The starting design is a 119-residue nanobody directed at trehalose 6-phosphate phosphatase from Phyllobacterium, and it sits across a helix, a loop and a strand of the target. All structures and outcomes here come from computation, not from measurement.

Target sequence: MKPEIKDVLPTDLRAWALFLDIDGTLIDLAPTPNGIIVPEVLPEHLSSLYKQLDGAMALVTGRSIESADAMFAPFQFPIAGMHGSEVRDGVGHQATKLIDRLALDEARQELEKLTLRWPQTIIEDKGLAIAVHYRQVPEAERAVQATLSTIHSKLGDGWKLQSGKMVVELLPSGTDKGSAIADFMSTAPYKGRRPLAIGDDLTDEAMFRFVNGSNGRSVRVGTPLFQSDAQYEVNSANDVRSWIAALANSSG

Starting binder sequence: EVQLVESGGGLVQPGGSLTLSCAASGFTVENKTSAWYRQAPGKKRELVAGILGSDETEYMDSVKGRFTISRDNAKNSVYLQMNSLRAEDTAVYYCATRINPGGRRYYVWGQGTLVTVSS

Predicted structure:
Amino acid sequence: MKPEIKDVLPTDLRAWALFLDIDGTLIDLAPTPNGIIVPEVLPEHLSSLYKQLDGAMALVTGRSIESADAMFAPFQFPIAGMHGSEVRDGVGHQATKLIDRLALDEARQELEKLTLRWPQTIIEDKGLAIAVHYRQVPEAERAVQATLSTIHSKLGDGWKLQSGKMVVELLPSGTDKGSAIADFMSTAPYKGRRPLAIGDDLTDEAMFRFVNGSNGRSVRVGTPLFQSDAQYEVNSANDVRSWIAALANSSG
Amino acid sequence: EVQLVESGGGLVQPGGSLTLSCAASGFTVENKTSAWYRQAPGKKRELVAGILGSDETEYMDSVKGRFTISRDNAKNSVYLQMNSLRAEDTAVYYCATRINPGGRRYYVWGQGTLVTVSS
């Protein structure tokens, strides 16, 4: 028997710092390619919740800060966008992880040269992370590993290589939703509170793991298709929005 | 629908010249890696020439100085100028461009055009 949402999500926010994913958590995933629908009252409800938390709230999303601001206009919240590679605090100071764009572009060019020799390789460019898949051409493994090792040695300690099944990925060290929450929790108004993280997707697992190790609470939206580290679940984004609405309306 | 269509193949005498064309539809070749590959009977497909999004080019050793790859963004096309042709250049020539649908980059291939170098 799943606990009631009131047993999972707190009704007294004074001890908590709240970290919210957007897509699939606050907003239903788009049923068509035409886009996401933001419920009209949600931005005001989030603003009310932000005030009740004395500012100890942040959005933690794969979206850019600009995209999230457009969704919740006219309100701007503390936010870690692009999975933590850009962050804005409660006073509006914004930091983006420093990326040597010329070195990263050179890395992309070296990988394109690899694909000329091994055209069956697949490059998945995720912006700040690049994965090279060689399942269709296993004999390319040495060339893929050698190329990425050379690229990594040029990029330095801010980057890491991660191997998987027939894939090698180059990604920034320390950039994920978990490290973003850790950064928020190191300063006021988050410091000293218990972190509560709500998310729906594999990229939210990093923040669940951080929160679990920090005497917090992790809540997944929906039934996972994979083994999740979340301590608790709620059924849908509508449940999260209803919880937020109830808190926003009771502050009178 | 994404598509590459090669043309310009045919029969040519040794020492002759031929220009292969590759027209793209459903995507643009600008700032993308394109290449020509060839496959001779009984051999595996091999890279002939490549042009990166940066316009940097690469050639197999046996065609350097004889073949030139180029891209025309206005015509959305890639070309291979083949000069001083030799019998060993006889092959089916394939055009390929690496595209990025859904965040993954892989080559789209044409159907090929036959080049025969024979006296």

Binder Thr33 in CDR1 and Leu52, Glu56 and Glu58 in CDR2 meet the target's helical stretch, where hydrophobic Leu116 lies among charged Glu112, Lys113 and Arg117. Framework residues Tyr37, Leu47 and Trp109 cover the patch around target Leu116 and Pro119. CDR3 reaches target Thr115 and pairs its backbone with the target strand running from Ile122 to Asp125. This design is the first running best.

## Step 1: Thr33Glu

The Thr33Glu variant is predicted to bind the target worse than the start and is dropped. Binder Thr33 hydrogen-bonds to target Glu112 and rests against Leu116. The variant cannot be placed reliably, but a glutamate here would plausibly repel target Glu112.

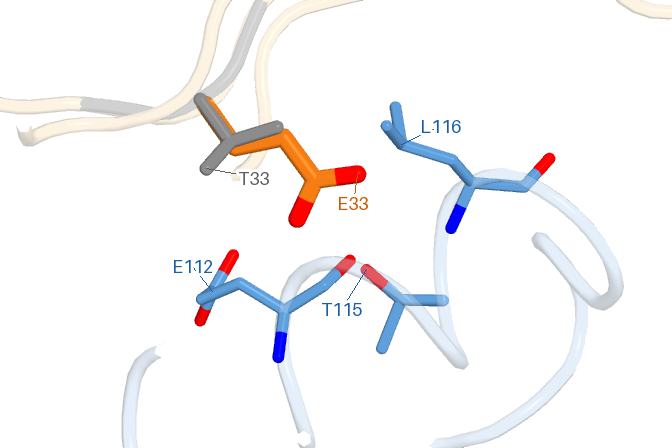
Thr33Glu overlaid on the earlier pose, with the old side chain in gray, the new one in orange, and target Glu112, Thr115 and Leu116 in blue. Dashes in these pictures mark polar contacts in a single prediction; a bond that most other predictions lack is treated as absent in the text.

## Step 2: Thr33Arg and Arg105Phe

When Thr33Arg and Arg105Phe are introduced into the running best, predicted binding is weakened, and neither is kept. Both original side chains engage target Glu112, the threonine by a hydrogen bond and the CDR3 arginine by a salt bridge. Disturbing both may be costly, but the variant's pose is uncertain and the two effects cannot be separated.

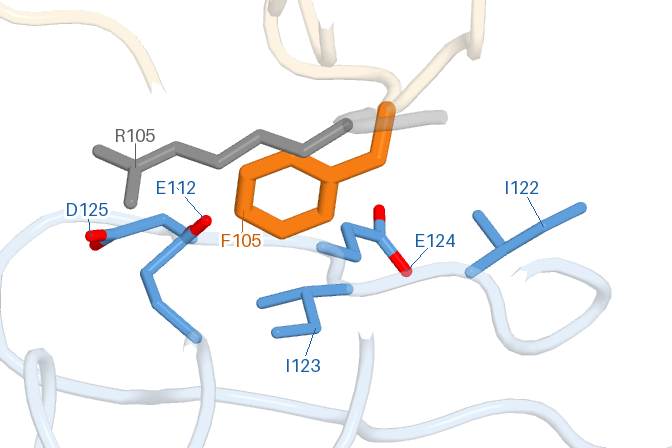
Arg105Phe overlaid on the earlier pose, beside target Glu112 and Ile122 to Asp125.

## Step 3: Glu58His

Were the binder to take on Glu58His, the expected result would be essentially no change in binding, so Glu58 stays. Histidine gives up the salt bridge to target Arg117, keeps contact with Leu116 and adds Lys113, while binder Thr33 loses touch with target Leu116. The salt bridge appears replaceable.

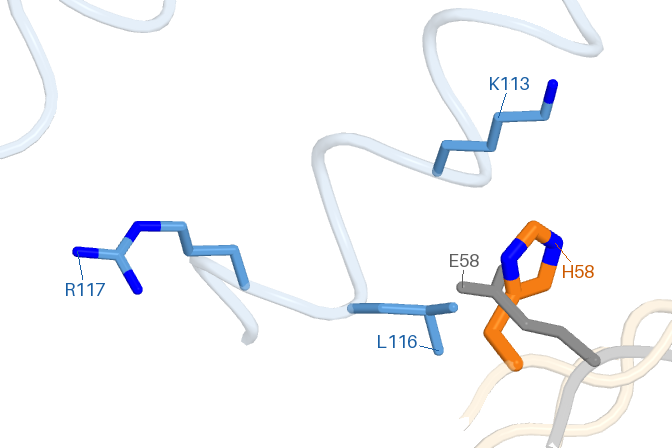
Glu58His beside target Lys113, Leu116 and Arg117.

## Step 4: Tyr106Phe

The Tyr106Phe variant is predicted to bind about as well as the running best and is not adopted. Either ring at this CDR3 position only grazes target Ile122, so the hydroxyl probably contributes little.

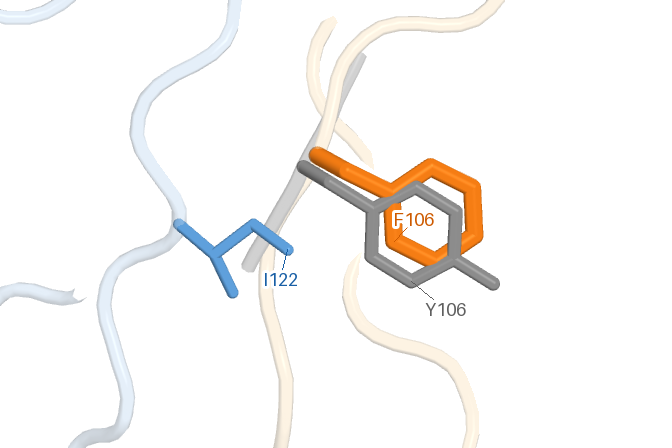
Tyr106Phe beside target Ile122.

## Step 5: Arg104Gln

When Arg104Gln is introduced into CDR3, modelled binding is left essentially unchanged, and the arginine stays. Arginine lies against target Ile122 and Glu124, forming a salt bridge with the latter. Glutamine retains target Ile122 but trades Glu124 for the loop residues Pro33 and Asn34, which may offset the lost charge pair.

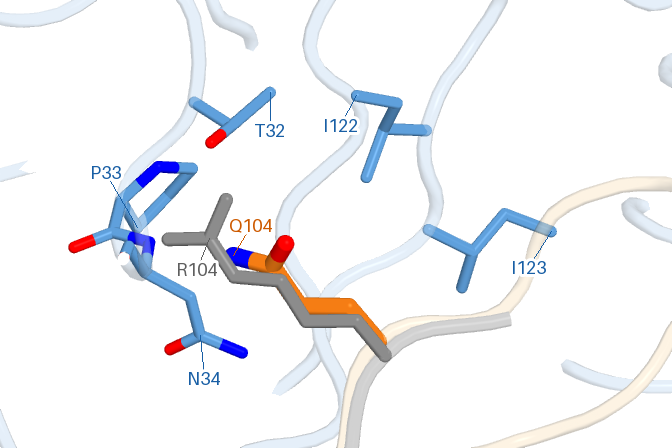
Arg104Gln near target Pro33, Asn34 and Ile122, with the old binder overlaid on the new pose.

## Step 6: Leu52Pro and Arg105Ile

Were the binder to take on Leu52Pro and Arg105Ile, the predicted result would be weaker binding, so both are dropped. Binder Leu52 leans on target Glu112 and Lys113, while binder Arg105 engages target Glu112 and Ile123. No dependable pose emerges. Proline could distort CDR2, and isoleucine cannot form the salt bridge, so either might be responsible.

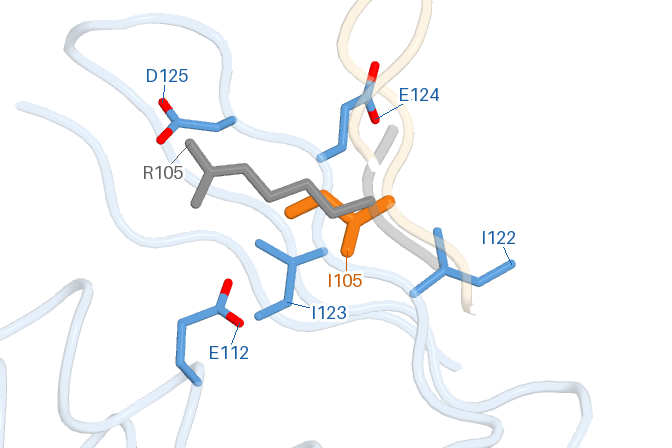
Arg105Ile overlaid on the earlier pose, beside target Glu112 and Ile122 to Asp125.

## Step 7: Gly53Ser

The Gly53Ser variant is computed to bind about as well as the running best, which stands. Glycine at this CDR2 position has no consistent partner, whereas serine hydrogen-bonds to target Glu112 through both backbone and side chain. Binder Arg105 meanwhile loses its salt bridge to that glutamate, perhaps cancelling the gain.

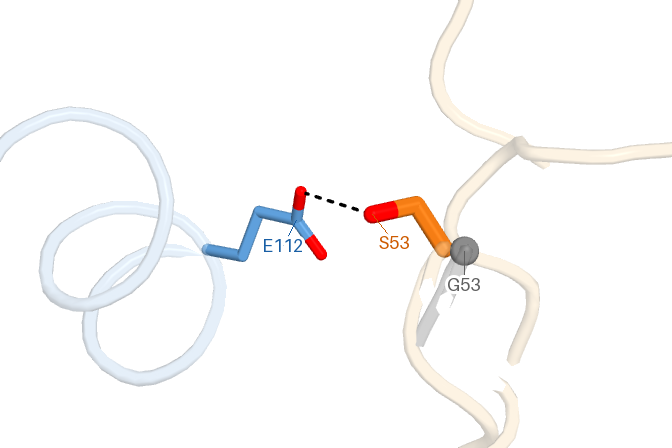
Gly53Ser beside target Glu112, with the old binder overlaid on the new pose.

## Step 8: Arg104Tyr

When Arg104Tyr is introduced, predicted binding is improved, and the variant becomes the running best. Tyrosine preserves the packing against target Ile122 and Glu124 and replaces the salt bridge to Glu124 with a hydrogen bond. Since glutamine brings no gain here, the benefit probably comes from laying a broad, rigid ring on the strand, beyond simply removing a charge.

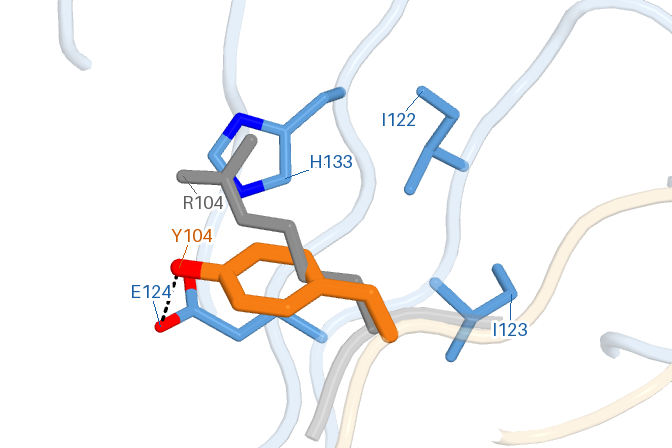
Arg104Tyr beside target Ile122, Ile123, Glu124 and His133.

## Step 9: Gly50Asn and Tyr107Lys

Were the binder to take on Gly50Asn and Tyr107Lys, the expected result would be a large loss of binding, and neither is retained. Gly50 in CDR2 just brushes target Leu116, while Tyr107 in CDR3 covers target Thr115 and Pro119 and hydrogen-bonds to the threonine. Crowding at the glycine site and loss of the ring are both plausible causes, though there is no trustworthy pose to inspect.

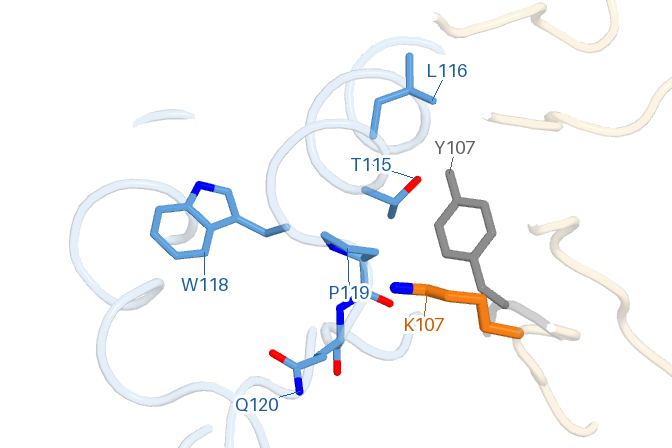
Tyr107Lys overlaid on the earlier pose, near target Thr115, Leu116 and Pro119.

## Step 10: Gly50Met and Tyr104Phe

The variant with Gly50Met and Tyr104Phe is predicted to bind far worse than the running best and is discarded. Its placement is unresolved. Phenylalanine lacks the hydroxyl that bonds to target Glu124, and methionine adds bulk near target Leu116. Both pairs that replace binder Gly50 fare very badly, suggesting little room there.

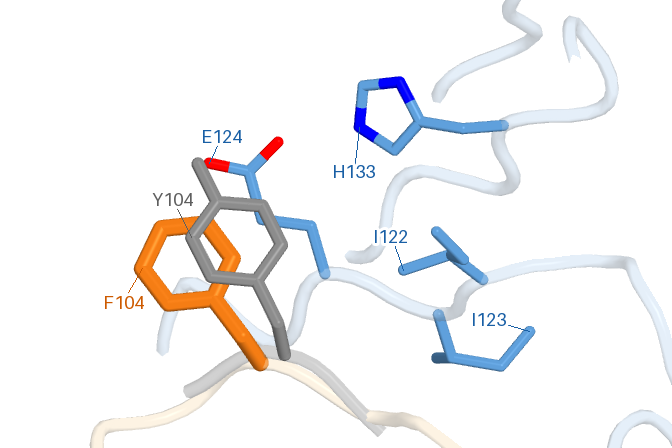
Tyr104Phe overlaid on the earlier pose, near target Ile122 and Glu124.

## Step 11: Tyr104Phe and Tyr107His

When Tyr104Phe and Tyr107His are introduced together, computed binding is essentially unchanged, so both tyrosines stay. Phenylalanine still lies on target Ile122 and Glu124, without the hydrogen bond. Histidine still covers target Thr115 and Pro119, with the hydrogen bond moving to the proline's backbone, and binder Arg98 gains one to the backbone of target Thr121. The rings seem to matter more than the hydroxyls, and the tolerance of phenylalanine points to Gly50Met as the likelier problem in step 10.

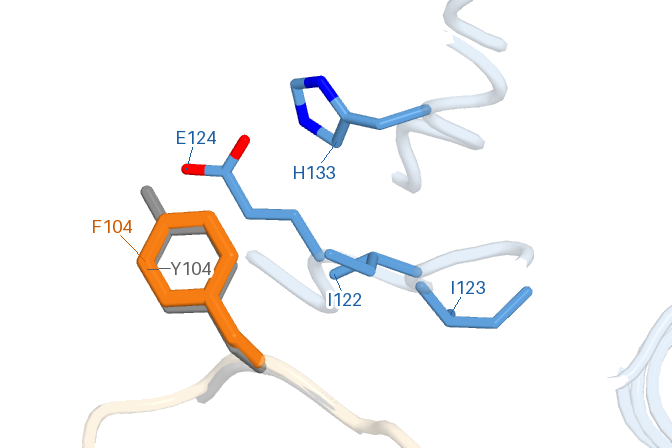
Tyr104Phe beside target Ile122, Ile123, Glu124 and His133.

## Step 12: Arg105Tyr

Were the binder to take on Arg105Tyr, the predicted result would be an improvement in binding, and the substitution is carried forward. In the running best, the arginine forms salt bridges with target Glu112 and Asp125 but sits close to the positive charge of target Arg108. Tyrosine keeps the backbone hydrogen bond and packing with target Ile123 and rests against Asp125. Relief of repulsion may outweigh the lost salt bridges.

Neighbouring contacts also shift. Target Glu112 gains packing from binder Thr33 and a hydrogen bond from the backbone of binder Gly53, but loses a salt bridge with binder Arg98. That arginine also ceases to lie against target Thr115, as does binder Glu58 against target Leu116.

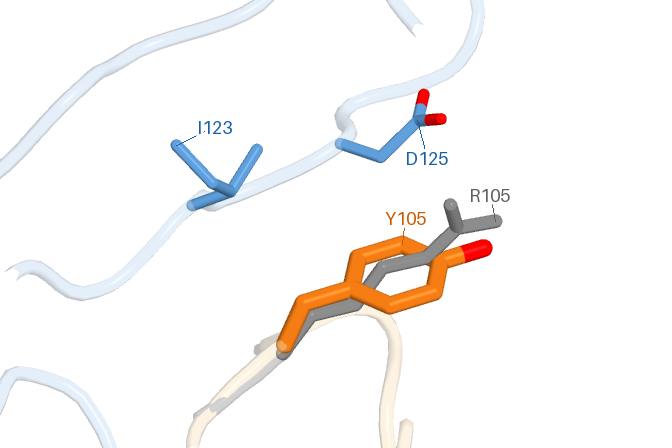
Arg105Tyr beside target Ile123 and Asp125, with the old binder overlaid on the new pose.

## Step 13: Glu58Asp

The Glu58Asp variant is expected to bind about as well as the running best and is not kept. The shorter acid still forms the salt bridge with target Arg117, consistent with a permissive position.

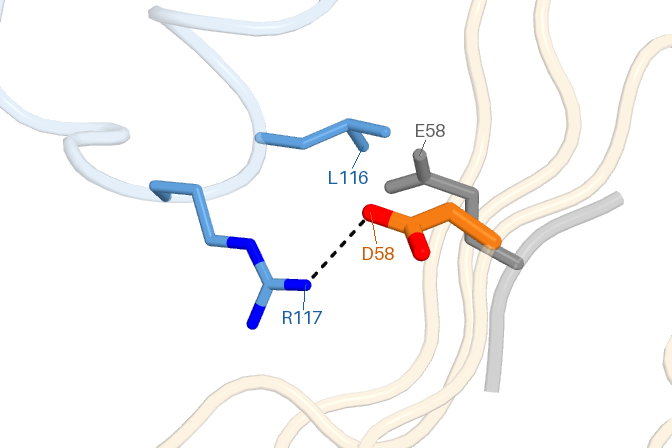
Glu58Asp beside target Leu116 and Arg117.

## Step 14: Gly53Ser and Arg98Gln

When Gly53Ser and Arg98Gln are introduced into the running best, modelled binding is improved, and both are carried forward. Serine adds a side-chain hydrogen bond to target Glu112 alongside the existing backbone one. In CDR3, Arg98 by now only rests against that glutamate, whereas glutamine hydrogen-bonds to target Thr115. Binder Tyr105 exchanges contact with target Asp125 for Arg108, and binder Thr33 loses its packing against target Glu112. Serine alone is neutral in step 7, but in a different background, so the credit belongs to the pair.

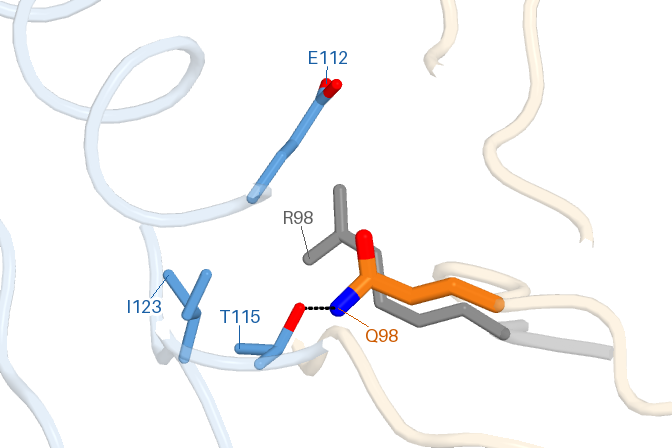
Arg98Gln beside target Glu112, Thr115 and Ile123.

## Step 15: Tyr107Phe

Were the binder to take on Tyr107Phe, no appreciable change in binding would be expected, and the tyrosine stays. Phenylalanine forfeits the hydrogen bond to target Thr115 but still covers it and Pro119, again suggesting that the ring does most of the work.

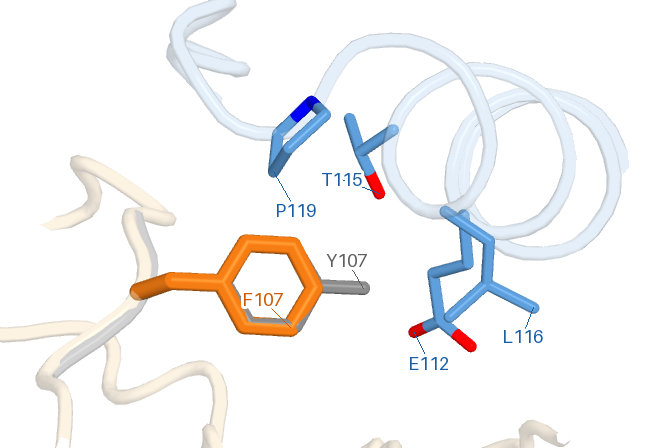
Tyr107Phe near target Thr115, Leu116 and Pro119.

## The best design

The best design overall comes from step 14 and carries Gly53Ser, Arg98Gln, Arg104Tyr and Arg105Tyr. It is predicted to bind far better than the start, and its interface is modelled with confidence.

Final binder sequence: EVQLVESGGGLVQPGGSLTLSCAASGFTVENKTSAWYRQAPGKKRELVAGILSSDETEYMDSVKGRFTISRDNAKNSVYLQMNSLRAEDTAVYYCATQINPGGYYYYVWGQGTLVTVSS

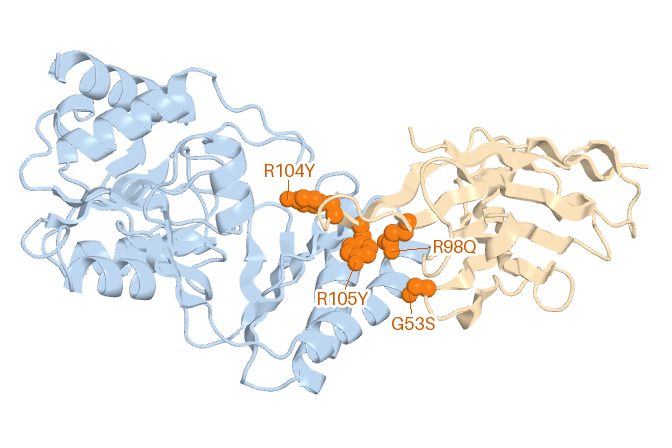
The whole final complex, with the target in pale blue, the binder in pale orange, and side chains that differ from the start as orange spheres.

## What this target wants from a binder

The predictions favor a CDR3 whose backbone pairs with the target strand, through binder Gly103 and Tyr105, and whose contacting side chains are uncharged. Aromatic rings suit binder position 104 over target Ile122 and Glu124, position 105 against target Ile123 and Arg108, and position 107 over target Thr115 and Pro119. The hydroxyls at binder positions 104 and 107 appear optional.

At the helix, the favored arrangement uses neutral hydrogen-bonding groups: binder Thr33 for target Glu112, and the binder pair Ser53 and Gln98 for target Glu112 and Thr115, respectively. Binder Tyr37, Leu47, Leu52 and Trp109 cover the hydrophobic patch of target Leu116 and Pro119, and binder Glu56 pairs with target Lys113, although none of these five is varied alone. Binder positions 58 and 106 tolerate the substitutions tried.

The predictions disfavor an acid at binder position 33. On the less certain evidence of paired substitutions, they also argue against arginine there, proline at 52, lysine at 107 and, especially, added bulk in place of binder Gly50.